# Antibody Fv design against eIF3m

The target is eukaryotic translation initiation factor 3 subunit M (eIF3m) from Schizosaccharomyces pombe.

Target sequence: DDEQSFAFLLEAVKMDNSTADEAVRELVQRAVNSPKYFFFDDIVTLPPVQQLEQSTLQLLGILSGGMTDDYVSWVAENHAHCQHQKFDEDAIARKMKLLTIASLATQAPNNTLSYGDVAKSLKIDENEVELWIIDVIRAGLVEGRMSQLTKTLSIHRSSY

Starting Fv, numbered sequentially along each chain: VH: EVTLKESGPALVKPTQTLTLTCTFSGFSLSTRGVGVGWIRQPPGKALEWLANIYWNDDKYYNPSLKNRLTISKDTSKNQVVLTMTNMDPVDTATYYCARIYYGSYFDYWGQGTMVTVSS VL: DIQMTQSPSSLSASVGDRVTITCLASQSISSYLAWYQQKPGKAPKLLIYAASSLQSGVPSRFSGSGSGTDYTLTISSLQPEDFATYYCQQSWSTPRTFGGGTKVEIK

This is the structural model for those sequences.
């Protein structure tokens, strides 16, 4: 399946620093577009990946440590690059929202993240927040308990 | 209240370098997602985008002018500086700085400064 | 470069009229479009962003619509303060490009 072929491609590029440019670009394209891949430190540090275009390296940096605002600024200047590289802007935008919630959860004081802070950070209506939190939990990035009464997420674990 | 103000010379001779400073208040370039752009408008003509700079120091230039433009910021002074080399009479225009917020829209503009290039 | 073609280049209208201004992009810009109002001797003022979203403080008589390559600014009931030049601007691709403007005049 696609997950197994991605894993084989990632291991091949890890094992051979002289991997052909086409394979490196395929790896990056599949990783950025994948709804299931979240940990970009493994990709951005690879020597053949470091030889890619500055715009691609900026995106990988955002995926490895940035938030939604970083992506929105970047994509606003890079729509044509995404089209050329076949990066799915909507898939990446969704991934960035999940990663942003995970980052907020890691930093949340008293392990409590308010829906208001999430809505502000993602630039969404507060009534949409629970759907995004469900998705970030299903992605395995955060464990916690939601409360509609207090409009908060009580964080048990954040892996991001 | 968000404000921006352009400052620089009103008259520049051909071949000289133009330096414009945008001084702003009511926001900071330390705020994630915020940027400042420069746009010019020749008398009676349409607007032309020049350059953007973002809070994280990412910079973007109009490709037709890329070799002539440099944009920089000083976050502590709330300033953005645009430098344009080798000025020509066709560069005569009103130069505006404007705030970029979320999605590259210019939501607040300075009043503009008229720059005339002539000998 | 994405060319933005506005029409009409000018129009005359009376207070109370419904006014429409169109903006045609040379390729799809996926609703990455803004509308600005500019009065003589003044800086542009943002009216509409993301094709249809009304900027804070802008009267509700202004609305934007469209998708793909075709976009429209509508003023539902023209007021005296609305006589100005209007510009569209795409933010899909570098360089950002503006339309040539539509001058709305009294008459």

All complexes described here are computer models, so both structures and binding outcomes are predictions rather than measurements.

1. Light-chain Trp92 to Met is predicted to boost binding greatly. The starting Fv has no reliable placement on the target. With the mutation, Met92 lies against target His79 and Gln83, and its backbone hydrogen-bonds to that of target Ala80. A flexible side chain may fit this helical surface more easily than the bulky indole. This design becomes the template.

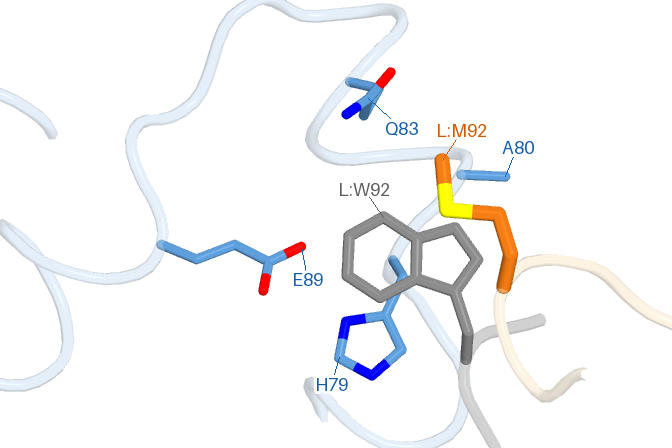
Light-chain Trp92 to Met, with the old side chain gray, the new one orange, and target His79, Ala80, Gln83 and Glu89 blue. Throughout, dashed lines are the polar contacts of just the one model drawn; the text goes by what most predictions agree on, which may be fewer bonds.

2. With light-chain Ser91 to Tyr and Met92 to Tyr, predicted affinity falls sharply. In the template, Ser91 only grazes target Ala76 and His79, while Met92 supplies packing. The mutant has no dependable binding mode, perhaps because two adjacent rings crowd the loop. Neither mutation is kept.

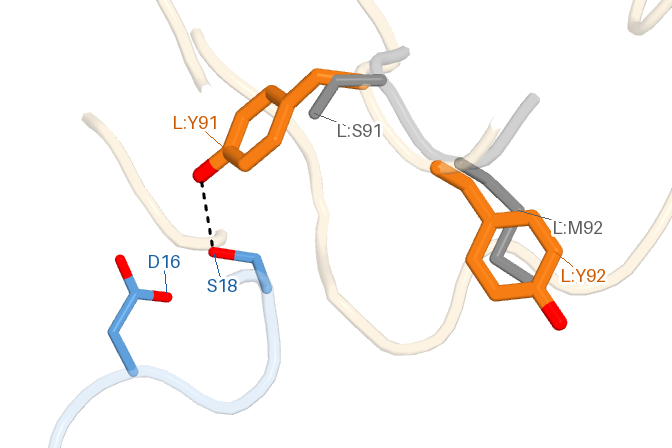
Light-chain Ser91 to Tyr and Met92 to Tyr near target Asp16 and Ser18, with the old binder overlaid on the new pose.

3. Heavy-chain Arg99 to His with light-chain Met92 to Tyr is expected to hurt badly. Arg99 has no stable contact with the target, yet the mutant cannot be placed with confidence. The arginine may support the shape of CDR-H3, but the two mutations cannot be separated here. The template stays.

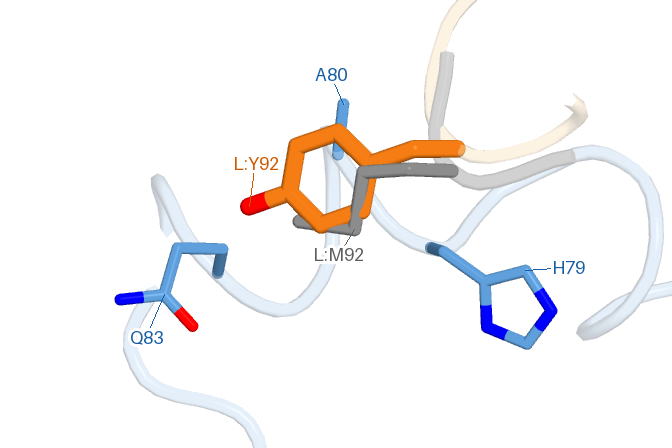
Light-chain Met92 to Tyr beside target His79, Ala80 and Gln83.

4. Light-chain Ser30 to Arg and Met92 to Tyr leave predicted affinity about level. Arg30 hydrogen-bonds to target Gln83 as serine did, and also packs against it. Tyr92 rests on target His79 and Ala80 and preserves the backbone bond. Heavy-chain Arg32 gains a salt bridge to target Asp69, but there is no net benefit and the template is unchanged.

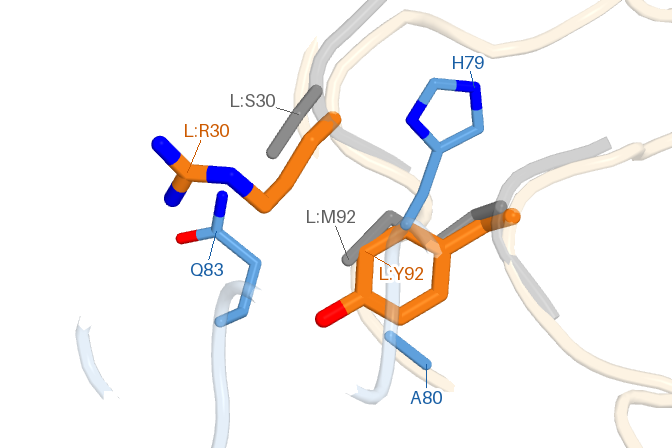
Light-chain Ser30 to Arg and Met92 to Tyr with target His79, Ala80 and Gln83.

5. Heavy-chain Tyr102 to Trp with light-chain Met92 to Tyr is predicted to diminish binding severely. The template's Tyr102 packs against target Val72 and Lys123, whereas the mutant finds no convincing position. The indole may be too large there, though the light-chain mutation could also be responsible. Both are dropped.

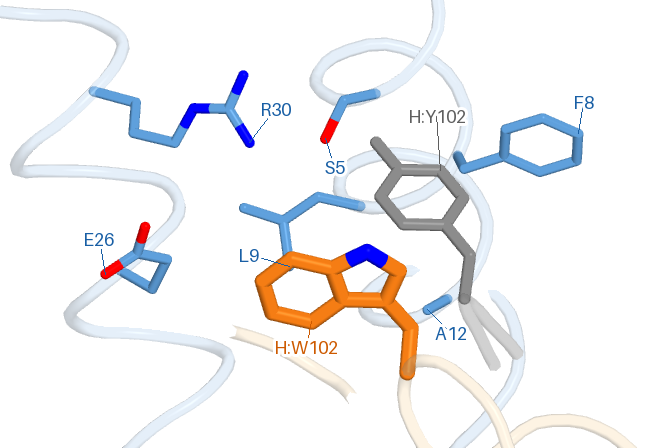
Heavy-chain Tyr102 to Trp near target Phe8, Leu9, Glu26 and Arg30, with the old binder overlaid on the new pose.

6. Light-chain Ala50 to Tyr and Met92 to Tyr are together expected to help. Tyr92 keeps methionine's contacts with target His79 and Gln83 and the backbone bond to target Ala80, and now packs against that alanine too. Target Asp69 gains a salt bridge from heavy-chain Arg32 and a hydrogen bond from heavy-chain Tyr102. Light-chain position 50 has no lasting target contact before or after, so any contribution is probably indirect. Both mutations enter the template.

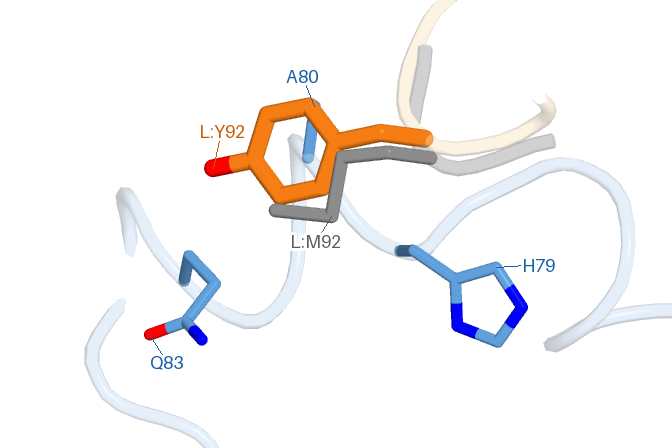
Light-chain Met92 to Tyr with target His79, Ala80 and Gln83.

7. After light-chain Tyr50 to Ala and Thr94 to His, predicted affinity falls steeply. Thr94 only brushes target Glu77, and Tyr50 makes no persistent contact, so the contacts do not explain why the mutant loses a well-defined pose. The template is retained.

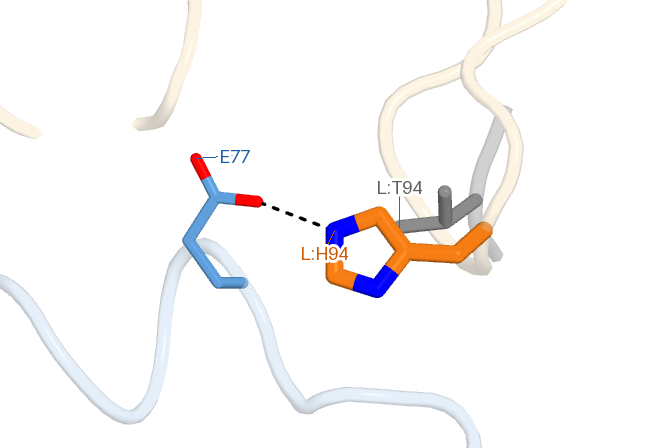
Light-chain Thr94 to His beside target Glu77.

8. Heavy-chain Asn56 to Ser with light-chain Tyr50 to Ala is expected to hurt greatly. Asn56 makes only marginal contact with target Asp70, but the mutant's placement is unreliable. This trial and the previous one both remove Tyr50, which suggests a supporting role for it, although neither isolates it. The pair is discarded.

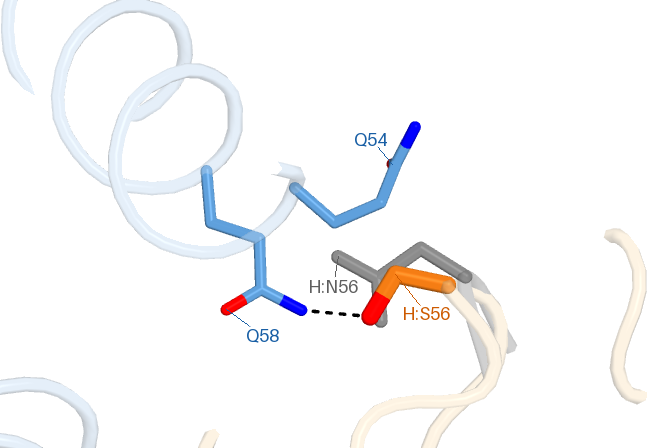
Heavy-chain Asn56 to Ser near target Gln54 and Gln58, with the old binder overlaid on the new pose.

9. Heavy-chain Thr31 to Asp, Gly35 to Ala, Tyr102 to Leu and Gly103 to Tyr are jointly predicted to boost binding. Positions 31 and 35 make no consistent target contact in either form. Leu102 still packs against target Lys123 but gives up target Val72 and the hydrogen bond to target Asp69, while Tyr103 merely skims target Ala76. These contacts do not account for the gain. All four mutations are carried forward.

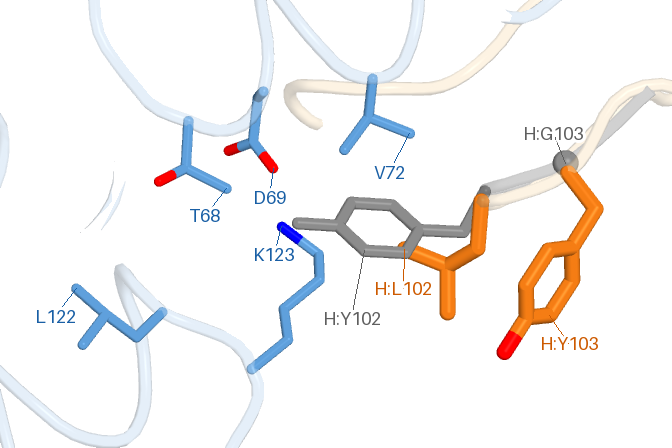
Heavy-chain Tyr102 to Leu and Gly103 to Tyr with target Asp69, Val72 and Lys123.

10. Heavy-chain Leu102 to Tyr makes little difference to predicted affinity. The ring regains target Val72 alongside Lys123, and heavy-chain Arg32 adds a hydrogen bond, involving backbone, with that lysine. Either side chain seems adequate here, so leucine probably did not drive the previous gain. The template keeps Leu102.

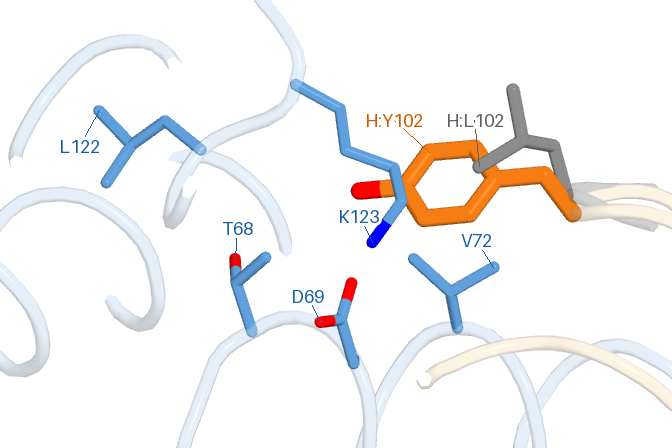
Heavy-chain Leu102 to Tyr with target Thr68, Asp69, Val72, Leu122 and Lys123.

11. When heavy-chain Ala35 to Gly accompanies Leu102 to Tyr, predicted affinity falls. Tyr102 packs as in trial 10, and heavy-chain Ser104 even gains a hydrogen bond to the backbone of target Ala76. Only position 35 differs from that trial, which points to the alanine. It has no regular contact with the target, so its methyl group may instead steady the binder's own structure. The template stands.

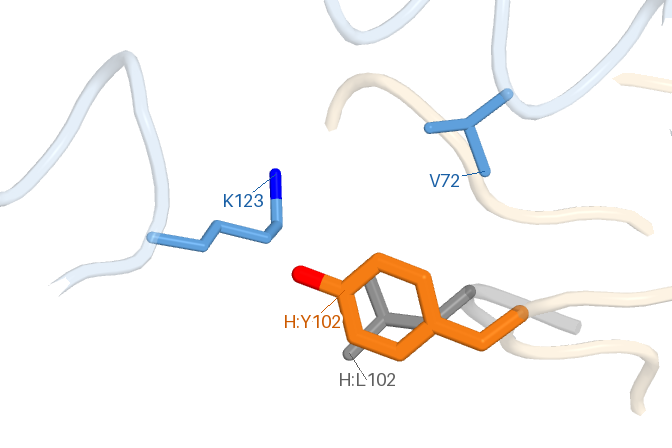
Heavy-chain Leu102 to Tyr beside target Val72 and Lys123.

12. Light-chain Ser91 to Thr is expected neither to help nor to hurt. Both small hydroxyl residues make only glancing contact with target Ala76 and His79, and the extra methyl appears to be tolerated. Serine remains in the template.

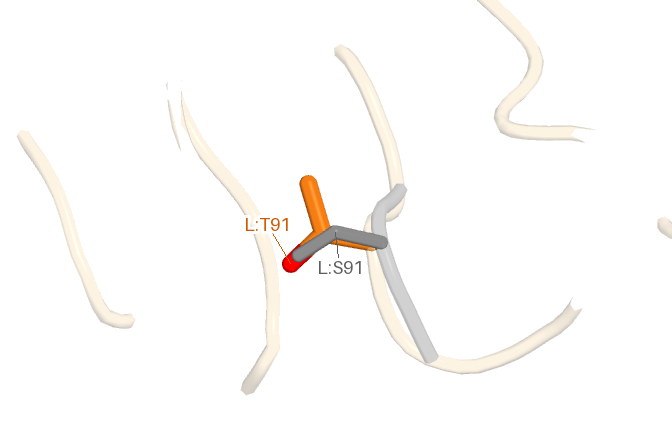
Light-chain Ser91 to Thr, with no target residue near enough to draw.

13. Heavy-chain Ile100 to Leu with light-chain Ser30 to Tyr is predicted to diminish binding strongly. Little changes locally: position 100 still lacks a stable contact and position 30 still grazes target Gln83. Elsewhere in the heavy chain, Trp55 trades its hydrogen bond to target Ser73 for packing, and Leu102 and Ser104 lose their packing against target Lys123 and Ala76, respectively. New contacts from heavy-chain Tyr103 to target Val72 and Ser73 apparently do not compensate. Neither mutation is adopted.

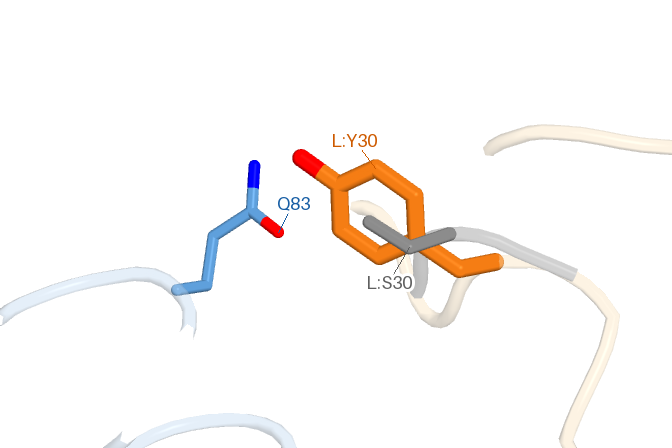
Light-chain Ser30 to Tyr beside target Gln83.

14. With heavy-chain Leu102 to Tyr and Tyr103 to Ser, predicted affinity rises. Where leucine packed only against target Lys123, Tyr102 also covers target Val72 and Asp69 and hydrogen-bonds to the aspartate. Ser103, like the tyrosine it replaces, hardly meets the target. Since Tyr102 alone was neutral in trial 10, the smaller neighbor probably lets its ring settle more favorably. This design becomes the template.

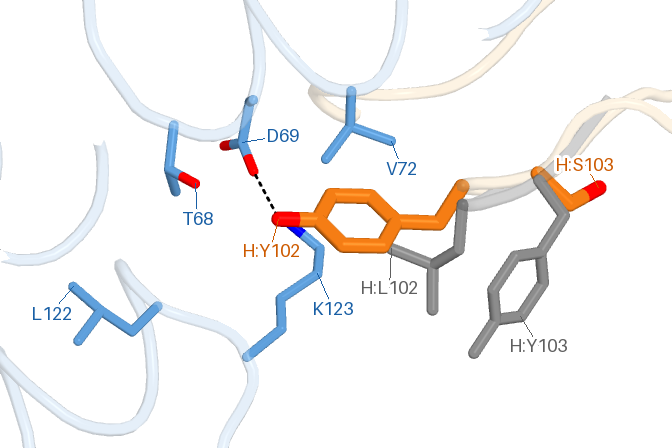
Heavy-chain Leu102 to Tyr and Tyr103 to Ser with target Asp69, Val72 and Lys123.

15. Light-chain Tyr92 to Gln is expected to hurt. Glutamine keeps the packing and backbone bond at target Ala80, and both it and light-chain Ser30 form hydrogen bonds to target Gln83. However, the packing against target His79 and Gln83 is lost, which suggests that the ring's broad contact is worth more than these polar bonds. Tyr92 stays.

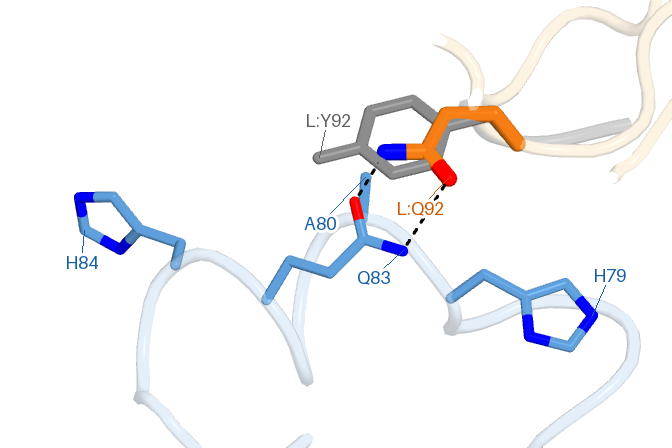
Light-chain Tyr92 to Gln with target His79, Ala80, Gln83 and His84.

16. Heavy-chain Tyr54 to His makes predicted affinity fall sharply. Tyrosine lies against target Ser73 and Glu77 and hydrogen-bonds to the glutamate. The mutant adopts a different pose, with His54 against target Asp69 and hydrogen-bonded to target Asp70 and Ser73. The shorter ring probably cannot maintain the link to Glu77. The mutation is not kept.

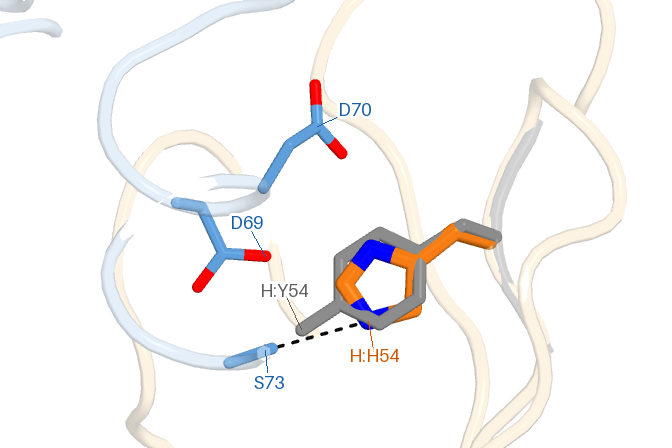
Heavy-chain Tyr54 to His near target Asp69, Asp70 and Ser73, with the old binder overlaid on the new pose.

The best design is the template from trial 14, which is predicted to bind far better than the start and has a confidently modeled interface. It carries heavy-chain Thr31 to Asp, Gly35 to Ala and Gly103 to Ser, and light-chain Ala50 to Tyr and Trp92 to Tyr.

Final sequence: VH: EVTLKESGPALVKPTQTLTLTCTFSGFSLSDRGVAVGWIRQPPGKALEWLANIYWNDDKYYNPSLKNRLTISKDTSKNQVVLTMTNMDPVDTATYYCARIYYSSYFDYWGQGTMVTVSS VL: DIQMTQSPSSLSASVGDRVTITCLASQSISSYLAWYQQKPGKAPKLLIYYASSLQSGVPSRFSGSGSGTDYTLTISSLQPEDFATYYCQQSYSTPRTFGGGTKVEIK

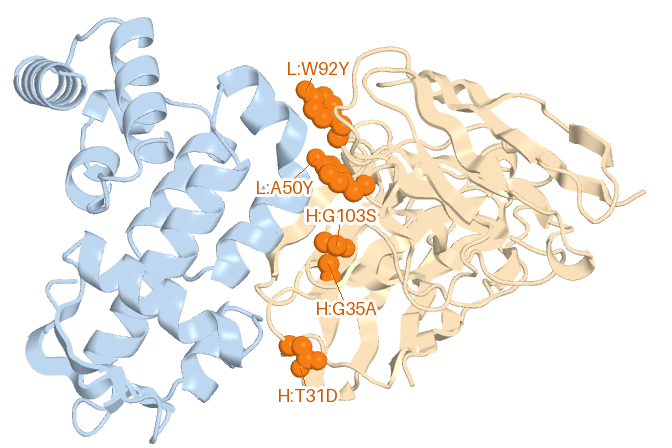
The final complex, with the target pale blue, the binder pale orange, and side chains that differ from the start as orange spheres.

The predictions favor a binder that covers the target's helical surface from Asp69 to Gln83 with aromatic rings and meets its acidic residues with arginines and hydrogen-bond donors. Heavy-chain Arg32 pairs with target Asp69 and Asp70, while heavy-chain Trp55 packs against both and bonds to target Ser73. Target Glu77 is held by light-chain Arg96 and heavy-chain Asn52, Tyr54 and Tyr60. Target His79 takes hydrogen bonds from heavy-chain Ser104 and light-chain Tyr32, which also reaches target Glu89. Of these binder residues, only Tyr54 is tested by mutation.

Among the varied positions, the models favor tyrosine over histidine at heavy-chain 54, tyrosine at heavy-chain 102 beside a small residue at 103, and a side chain at light-chain 92 that packs across target His79 and Gln83, as tyrosine or methionine can. Heavy-chain Ala35 and, less certainly, light-chain Tyr50 appear to help indirectly. The predictions argue against tryptophan or glutamine at light-chain 92 and glycine at heavy-chain 35. Extra bulk at light-chain 91 or heavy-chain 102, and changes at heavy-chain 99 or 100, also look risky, though each is tried only alongside another mutation.